Substitutions in a minibinder against NAD(P)H dehydrogenase (quinone)

The target is NAD(P)H dehydrogenase (quinone) from Mesangiospermae.

Target sequence: MCSQTNHYLFNMSTDWVRWDAAIELTKEEIEGVHVEYIEISALPMLNTDLEVDGTYPPEVEEFRRKVLEADSCLFASPDYNYSITPLLKNALDWGSRPPNVWAGKGAAAVSAVGGGRRAQFHLRQIGVYLDLHFINKPEFYLNAHRPPGKFNTNSGDLVDSETKENLKEMILSLQAFTLRLLGKG

Starting binder sequence: SERARAFAALVALIVRLLIEAARRWRREMRRRAARGDSRSARVRFRLIVADDDGGRSRILIFTVEPSYR

The two are predicted to dock like this:
């Protein structure tokens, strides 16, 4: 039997970071919170020849179902050649295939680096076509420069208060907007 | 890479903040229920993360459900 090894060890060795740690936090059975991983790197590259009788490949159908169940999306993408990553674009494109599972959802975007404005700008423009409803304010651009302390794993505490509050404000704004879209706020 | 570490740190912060927002929202829903407001406010967030190092990209789904019926 093959052993699935430790690509998350690669993440843990660098920062007490956080992919697996974030998932472990949700295993504490926080009431009303559900967290689930979905790999988008496993989606095939978009190819409409794979659409047979209105059926998409199984991994695409699973992804589309999970998107359809969401009321809103928070996108986190680095800049890739002044845009979003190819993997994110591919996922957006698969979800857009009829019927469009993105339509009507609330959305917000973040980036990890001070240069993330173009990825967010492009993502918002893609969202216009997909009928994604992005919040207009607040904007969030994480300054991920390597000054001492912002992403310094030795301290880990410098960005927490200000960046945390700014990101919290954005998340609360997305939540309120999503409630309005659903007619519940 | 430094970029990959920064991105992973952002994602961990986002997850922590979503958990805190869910707790705050649950308290607000309890207050609404105590006032007789029966509107359900189930909200399902999806965090979509585009990883650039190692070729892995992940989506985290957060669901916040009210605790009353």
């Amino acid at each position: 039997m093959c052993s699935q090894t430790n690509h998350y060890l690669f993440n843990m060795s660098t920062d007490w970071v956080r992919w697996d740690a974030a998932i472990e936090l949700t295993k504490e059975e926080i009431e009303g919170v559900h967290v689930e991983y979905i790999e988008i790197s496993a989606l095939p590259m978009l190819n409409t020849d794979l659409e047979v009788d209105g059926t998409y490949p199984p991994e695409v159908e699973e992804f589309r179902r999970k998107v359809l169940e969401a009321d809103s999306c928070l996108f986190a993408s680095p800049d890739y050649n002044y845009s979003i990553t190819p993997l994110l674009k591919n996922a957006l494109d698969w979800g857009s295939r009829p019927p469009n599972v993105w339509a009507g959802k609330g959305a917000a975007a973040v980036s990890a680096v001070g240069g993330g404005r173009r990825a967010q700008f492009h993502l918002r423009q893609i969202g216009v076509y997909l009928d994604l409803h992005f919040i207009n304010k607040p904007e969030f651009y994480l300054n991920a420069h390597r000054p001492p302390g912002k992403f310094n794993t030795n301290s880990g505490d410098l960005v927490d208060s200000e960046t945390k509050e700014n990101l919290k404000e954005m998340i609360l704004s997305l939540q309120a907007f999503t409630l309005r879209l659903l007619g519940k706020g | 890479s430094e970029r990959a570490r920064a991105f992973a740190a952002l994602v961990a912060l986002i997850v922590r903040l979503l958990i805190e927002a869910a707790r705050r929202w649950r308290r607000e829903m309890r207050r609404r229920a105590a006032r007789g407001d029966s509107r359900s406010a189930r909200v399902r967030f999806r965090l979509i993360v585009a990883d650039d190092d190692g070729g892995r990209s992940r989506i985290l789904i957060f669901t916040v459900e009210p605790s009353y019926r």

The structures and binding effects described here are all inferred by computation, and none has been observed experimentally.

If the binder's R44H variant were made, would it lose grip on the target? Yes, its grip is predicted to loosen. The substitution replaces a long, positive side chain in the first strand with a shorter ring. Neither version settles into a reliable position on the target, so contacts cannot explain the decline. The starting design remains the running best.

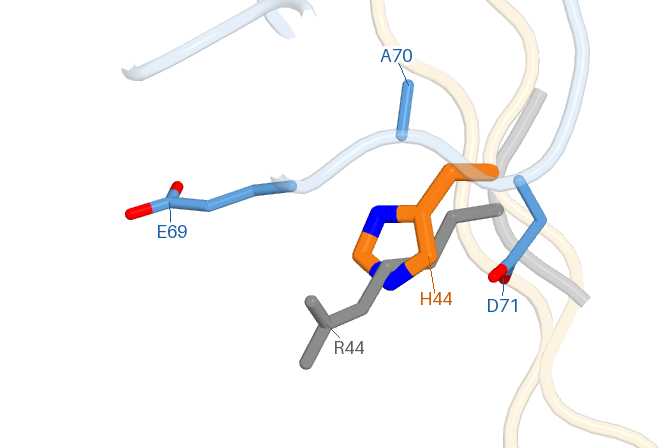
Binder R44H near target E69, A70 and D71, with the old side chain gray, the new one orange and target residues blue. Each close-up shows one of several predicted models, with close polar atoms joined by dashes; the text follows the consensus of the predictions, so the two can differ.

Does S57N, in a binder loop, weaken binding? Yes, the prediction is that it does. Asparagine is polar like serine but larger. The binder's placement is uncertain with either, leaving the cause unknown, and serine stays.

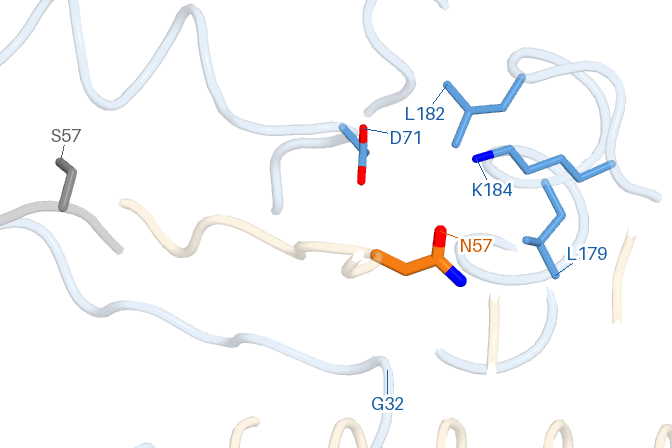
S57N with target G32, D71, L179, L182 and K184, the old binder overlaid on the new pose.

How do L17G, D53L and F62H together look for binding? Unremarkable, with predicted binding about unchanged. This candidate removes a side chain from the binder's helix, makes an acidic loop residue hydrophobic and puts a polar ring in the second strand. It still has no dependable binding position, so the tie says little about these sites. None is kept.

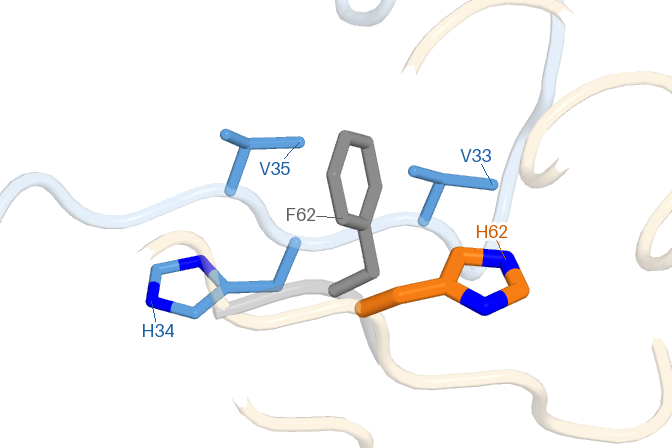
F62H with target V33, H34 and V35.

Is the A8V variant worse at binding the target than the running best? Yes, it is predicted to be worse. Valine's branched side chain generally suits a helix less well than alanine does, which may matter at this helical position, though there is no trustworthy interface to check. Alanine stays.

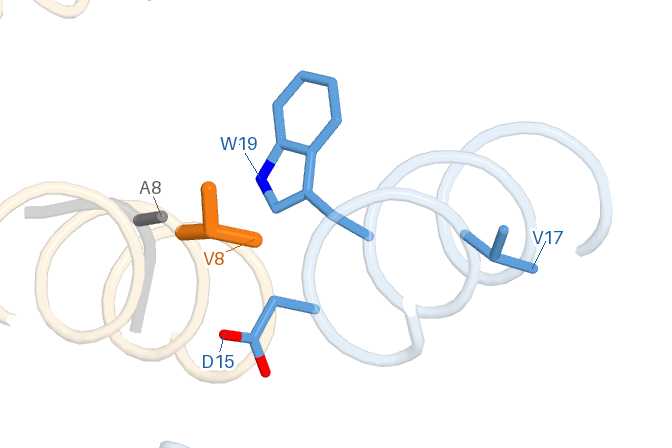
A8V with target D15, V17 and W19.

If a variant with I14Y, R16I and A21V were made, would it lose grip on the target? Yes, its modelled grip would loosen. Together these helix substitutions add bulk and remove a positive charge. With the complex still unresolved, the loss cannot be traced to a contact or a single substitution, and all are dropped.

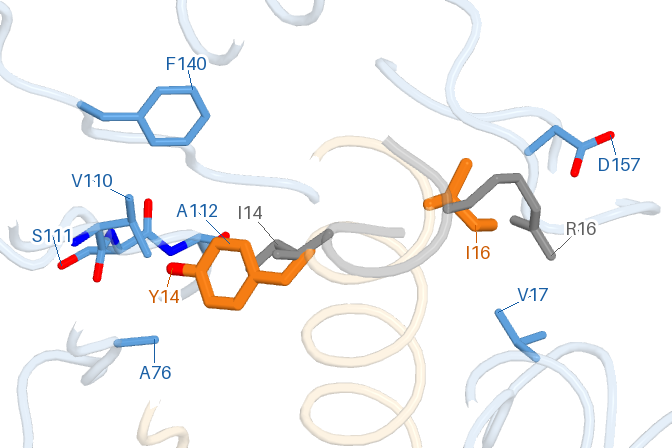
I14Y and R16I with target V17, A76, V110, A112, F140 and D157, the old binder overlaid on the new pose.

Does I61F weaken binding? No, predicted binding looks essentially unaffected. An aromatic ring in the second strand keeps the position hydrophobic but leaves the binder as uncertainly placed as before. Isoleucine is retained.

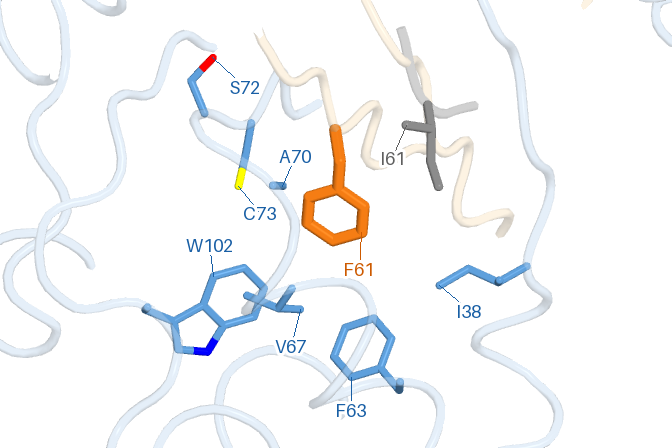
I61F with target I38, F63, V67, C73 and W102, the old binder overlaid on the new pose.

How do L17F, L60H and Y68F together look for binding? Very promising: predicted binding improves greatly, and a well-defined complex appears. In the binder's helix, F17 rests against target K164, L167, K168 and I171, where the hydrophobic residues and the lysines' carbon chains offer a ring a suitable surface.

In the second strand, binder H60 lies against target W19, Y37 and E39 and hydrogen-bonds to W19 and Y37, something a leucine side chain cannot do. Binder F68, in a loop, makes no lasting contact. Although H60 is an appealing explanation, the substitutions came together and none can claim the gain alone. This candidate becomes the running best.

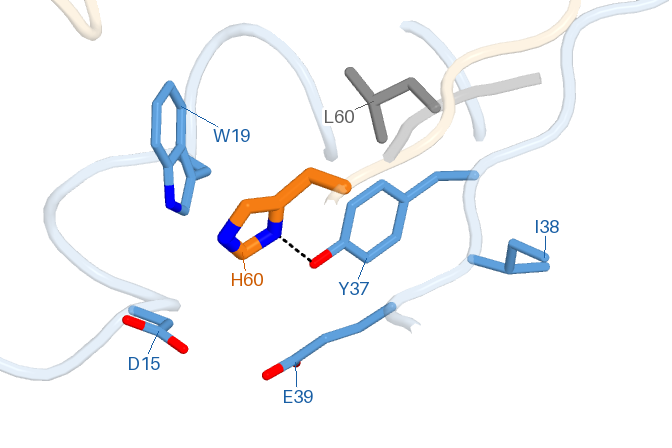
L60H with target D15, W19, Y37, I38 and E39, the old binder overlaid on the new pose.

Is the F7Y variant worse at binding the target than the running best? Yes, it is predicted to be much worse. From the binder's helix, F7 nestles among target W19, A76, S77, P78 and A112, whereas the tyrosine variant has no reliable placement. The only addition is a hydroxyl, which suggests that this largely nonpolar pocket lacks either room or a hydrogen-bond partner for it. Phenylalanine stays.

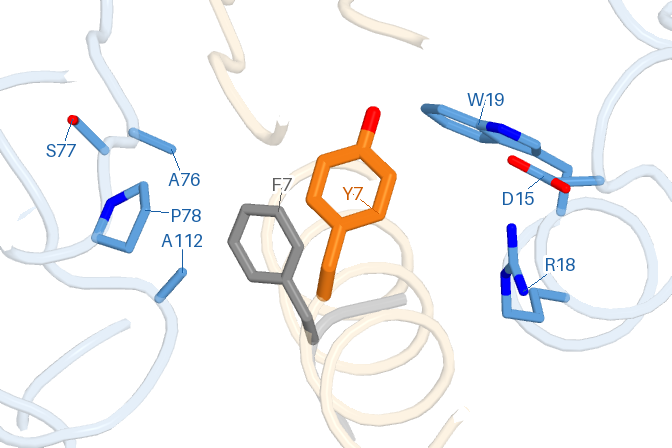
F7Y with target W19, A76, S77, P78 and A112.

If a variant with E2Y, A6K and F17W were made, would it lose grip on the target? Yes, its grip is expected to loosen sharply. Beforehand, these binder helix residues all reach the target: E2 grazes T153, A6 meets F151, and F17 covers the patch around L167 and I171. Afterward, the defined complex is gone. Crowding by tryptophan or an awkwardly placed lysine charge could be responsible, but the effects cannot be separated. The candidate is set aside.

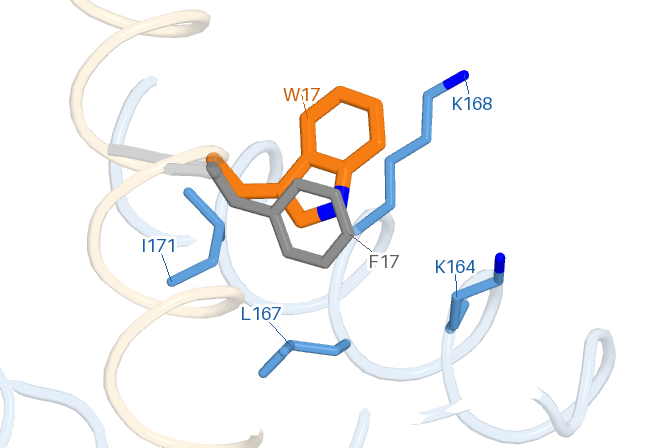
F17W with target K164, L167, K168 and I171.

Does R44N weaken binding? Yes, severely, according to the prediction. Binder R44 sits against target A70, and its backbone hydrogen-bonds to D71 and S72, helping join the first strand to the target. With asparagine, the binder no longer docks convincingly. Asparagine could in principle make the same backbone bonds, so arginine's reach or charge may be what helps. That would also fit the earlier decline with histidine, and arginine is kept.

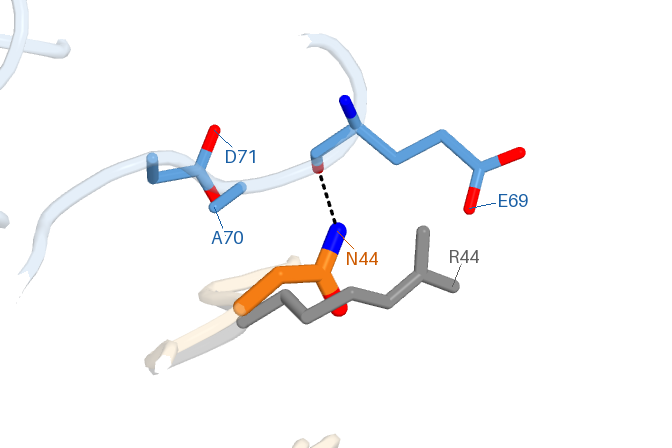
R44N with target E69, A70 and D71.

How does D53E look for binding? Promising: computed binding improves. In a binder loop, D53 forms a salt bridge with target R18 but also lies near the like charge of target D15. The longer E53 only brushes R18 and is clear of D15, so relief from repulsion may outweigh the lost bridge.

Elsewhere, binder R5 and R44 gain hydrogen bonds to the backbone of target N154 and E69, respectively, and binder I59 meets target L87. D53E is carried forward.

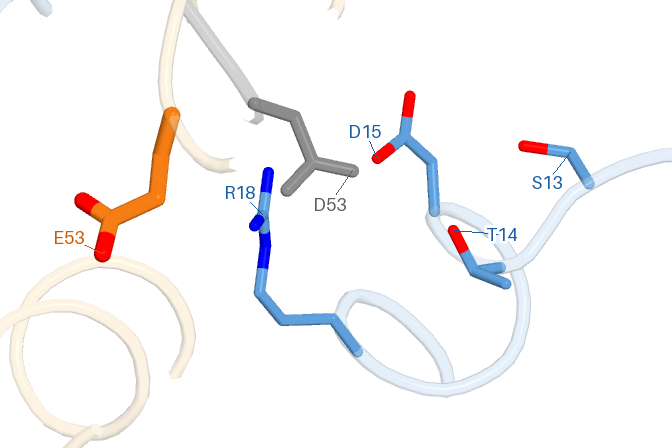
D53E with target S13, T14, D15 and R18.

Is the R46T variant worse at binding the target than the running best? No, it is predicted to be better. In the first strand, binder R46 makes a salt bridge with target E69 and a hydrogen bond to the backbone of K66, but brings its positive charge close to that lysine. Threonine gives these up while keeping contact with target A70 and the backbone pairing with S72 and L74. Its uncharged, branched side chain favors strands and plausibly eases the repulsion.

Binder S57 now pairs with the backbone of target A42, and binder V43 and V64 reach target D71 and V35, while R44 loses its contacts with E69 and A70. R46T joins the running best.

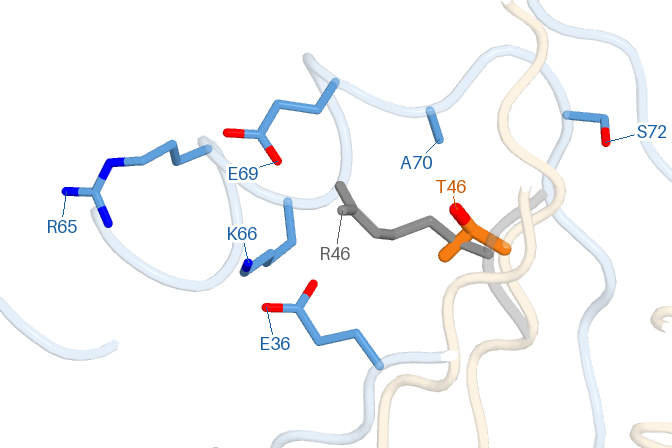
R46T with target K66, E69, A70 and S72.

If the F62K variant were made, would it lose grip on the target? Yes, its predicted grip would loosen dramatically. From the second strand, binder F62 presses on target A22, T26 and Y37; with lysine, no clear binding position survives. A flexible, charged chain is probably a poor substitute for a ring on this uncharged surface. The earlier tie involving F62H is no counterexample, since there was then no defined interface to lose. F62 stays.

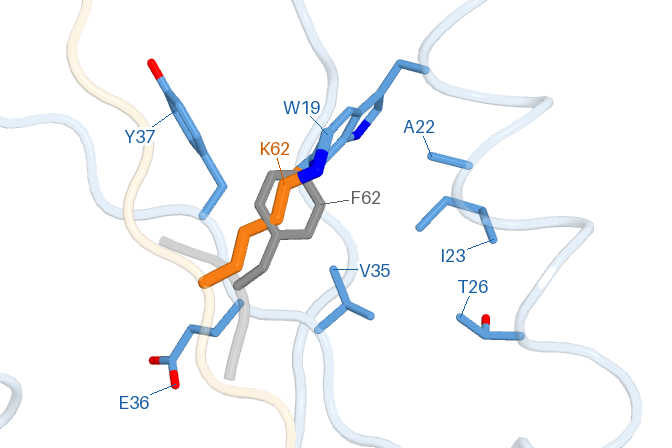
F62K with target A22, T26 and Y37.

Does F17D weaken binding? No, modelled binding looks about the same. Aspartate still touches target K168 and I171 but no longer reaches K164 or L167. Binder L10 gains contact with target V110, and R44 with E69, while other contacts fade, including the salt bridge between binder E20 and target K168.

The nearby lysines may make an acid tolerable, although no salt bridge to D17 appears. The ring thus seems dispensable in this design, but with no gain from replacing it, F17 remains.

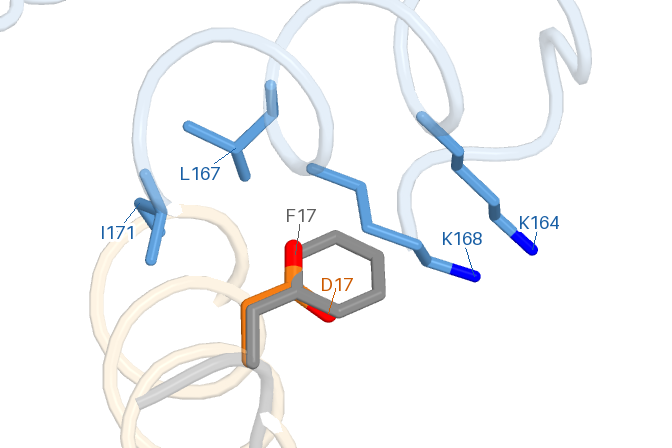
F17D with target K164, L167, K168 and I171.

How does F45I look for binding? Promising: the predicted binding is stronger. Both side chains in this first-strand position lie against target Q175, so the local contact does not explain the gain. Smaller, strand-favoring isoleucine may let its neighbors settle better: binder V43 moves from target D71 to T178, and R44 regains its hydrogen bond to the backbone of E69. Binder A21 and T46 give up packing against target Q175 and A70, respectively. F45I is carried forward.

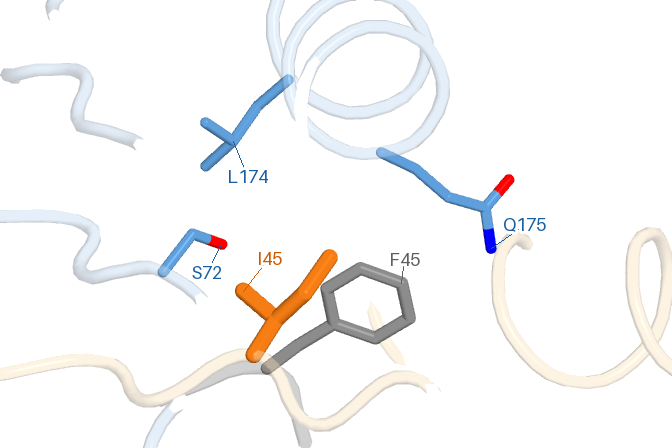
F45I with target S72, L174 and Q175.

Is the A6Q variant worse at binding the target than the running best? No, it is predicted to be roughly equivalent. Glutamine keeps this helix position's contact with target F151 and extends to G156, while binder R5 loses its hydrogen bond to the backbone of target N154. There appears to be room for a longer side chain but no net reward, so alanine stays.

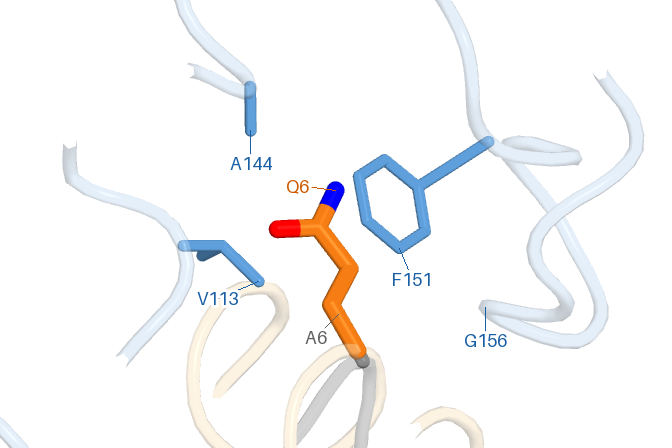
A6Q with target V113, A144, F151 and G156.

If the A8R variant were made, would it lose grip on the target? No, its grip is expected to stay about the same. Like alanine, arginine lies against target R18 and W19, though it brings a like charge near R18. Its flexibility and ease in a helix may explain why it is tolerated where valine, in the starting design, fared worse. A8 is retained.

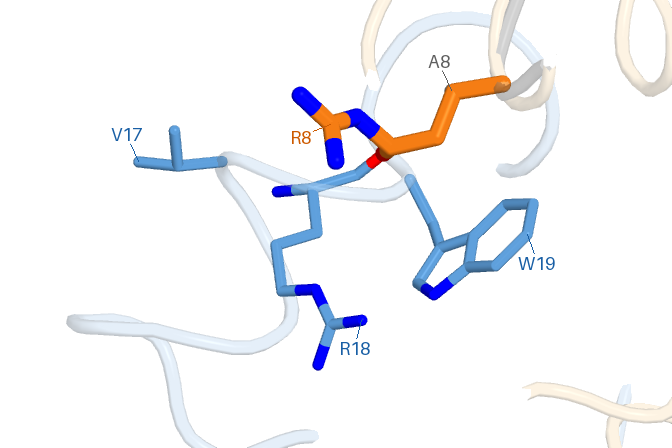
A8R with target V17, R18 and W19.

The best design overall carries L17F, F45I, R46T, D53E, L60H and Y68F. It is predicted to bind far better than the start, through a well-defined interface.

Final binder sequence: SERARAFAALVALIVRFLIEAARRWRREMRRRAARGDSRSARVRITLIVADDEGGRSRIHIFTVEPSFR

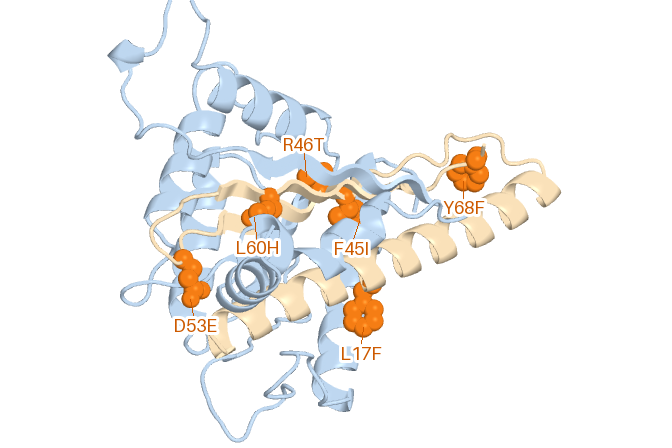
The final complex, with the target pale blue, the binder pale orange and side chains that differ from the start as orange spheres.

What does this target want from a binder? The predictions favor a helix laid along it and strands paired with its backbone, the first along target D71 to A76 and the second along H34 to I40. They favor phenylalanine at binder position 7, in the pocket by target W19 and P78, and at 62, against target A22, T26 and Y37. Arginine is preferred at binder 44, followed by strand-friendly isoleucine and threonine at 45 and 46. Histidine at 60 supplies hydrogen bonds to target W19 and Y37, though its contribution was never isolated.

Binder positions 6, 8 and 17 tolerate some variation. The predictions argue against a hydroxyl on the ring at 7, lysine at 62, and histidine or asparagine at 44. They also suggest keeping like charges away from target D15 and K66, even at the price of a salt bridge.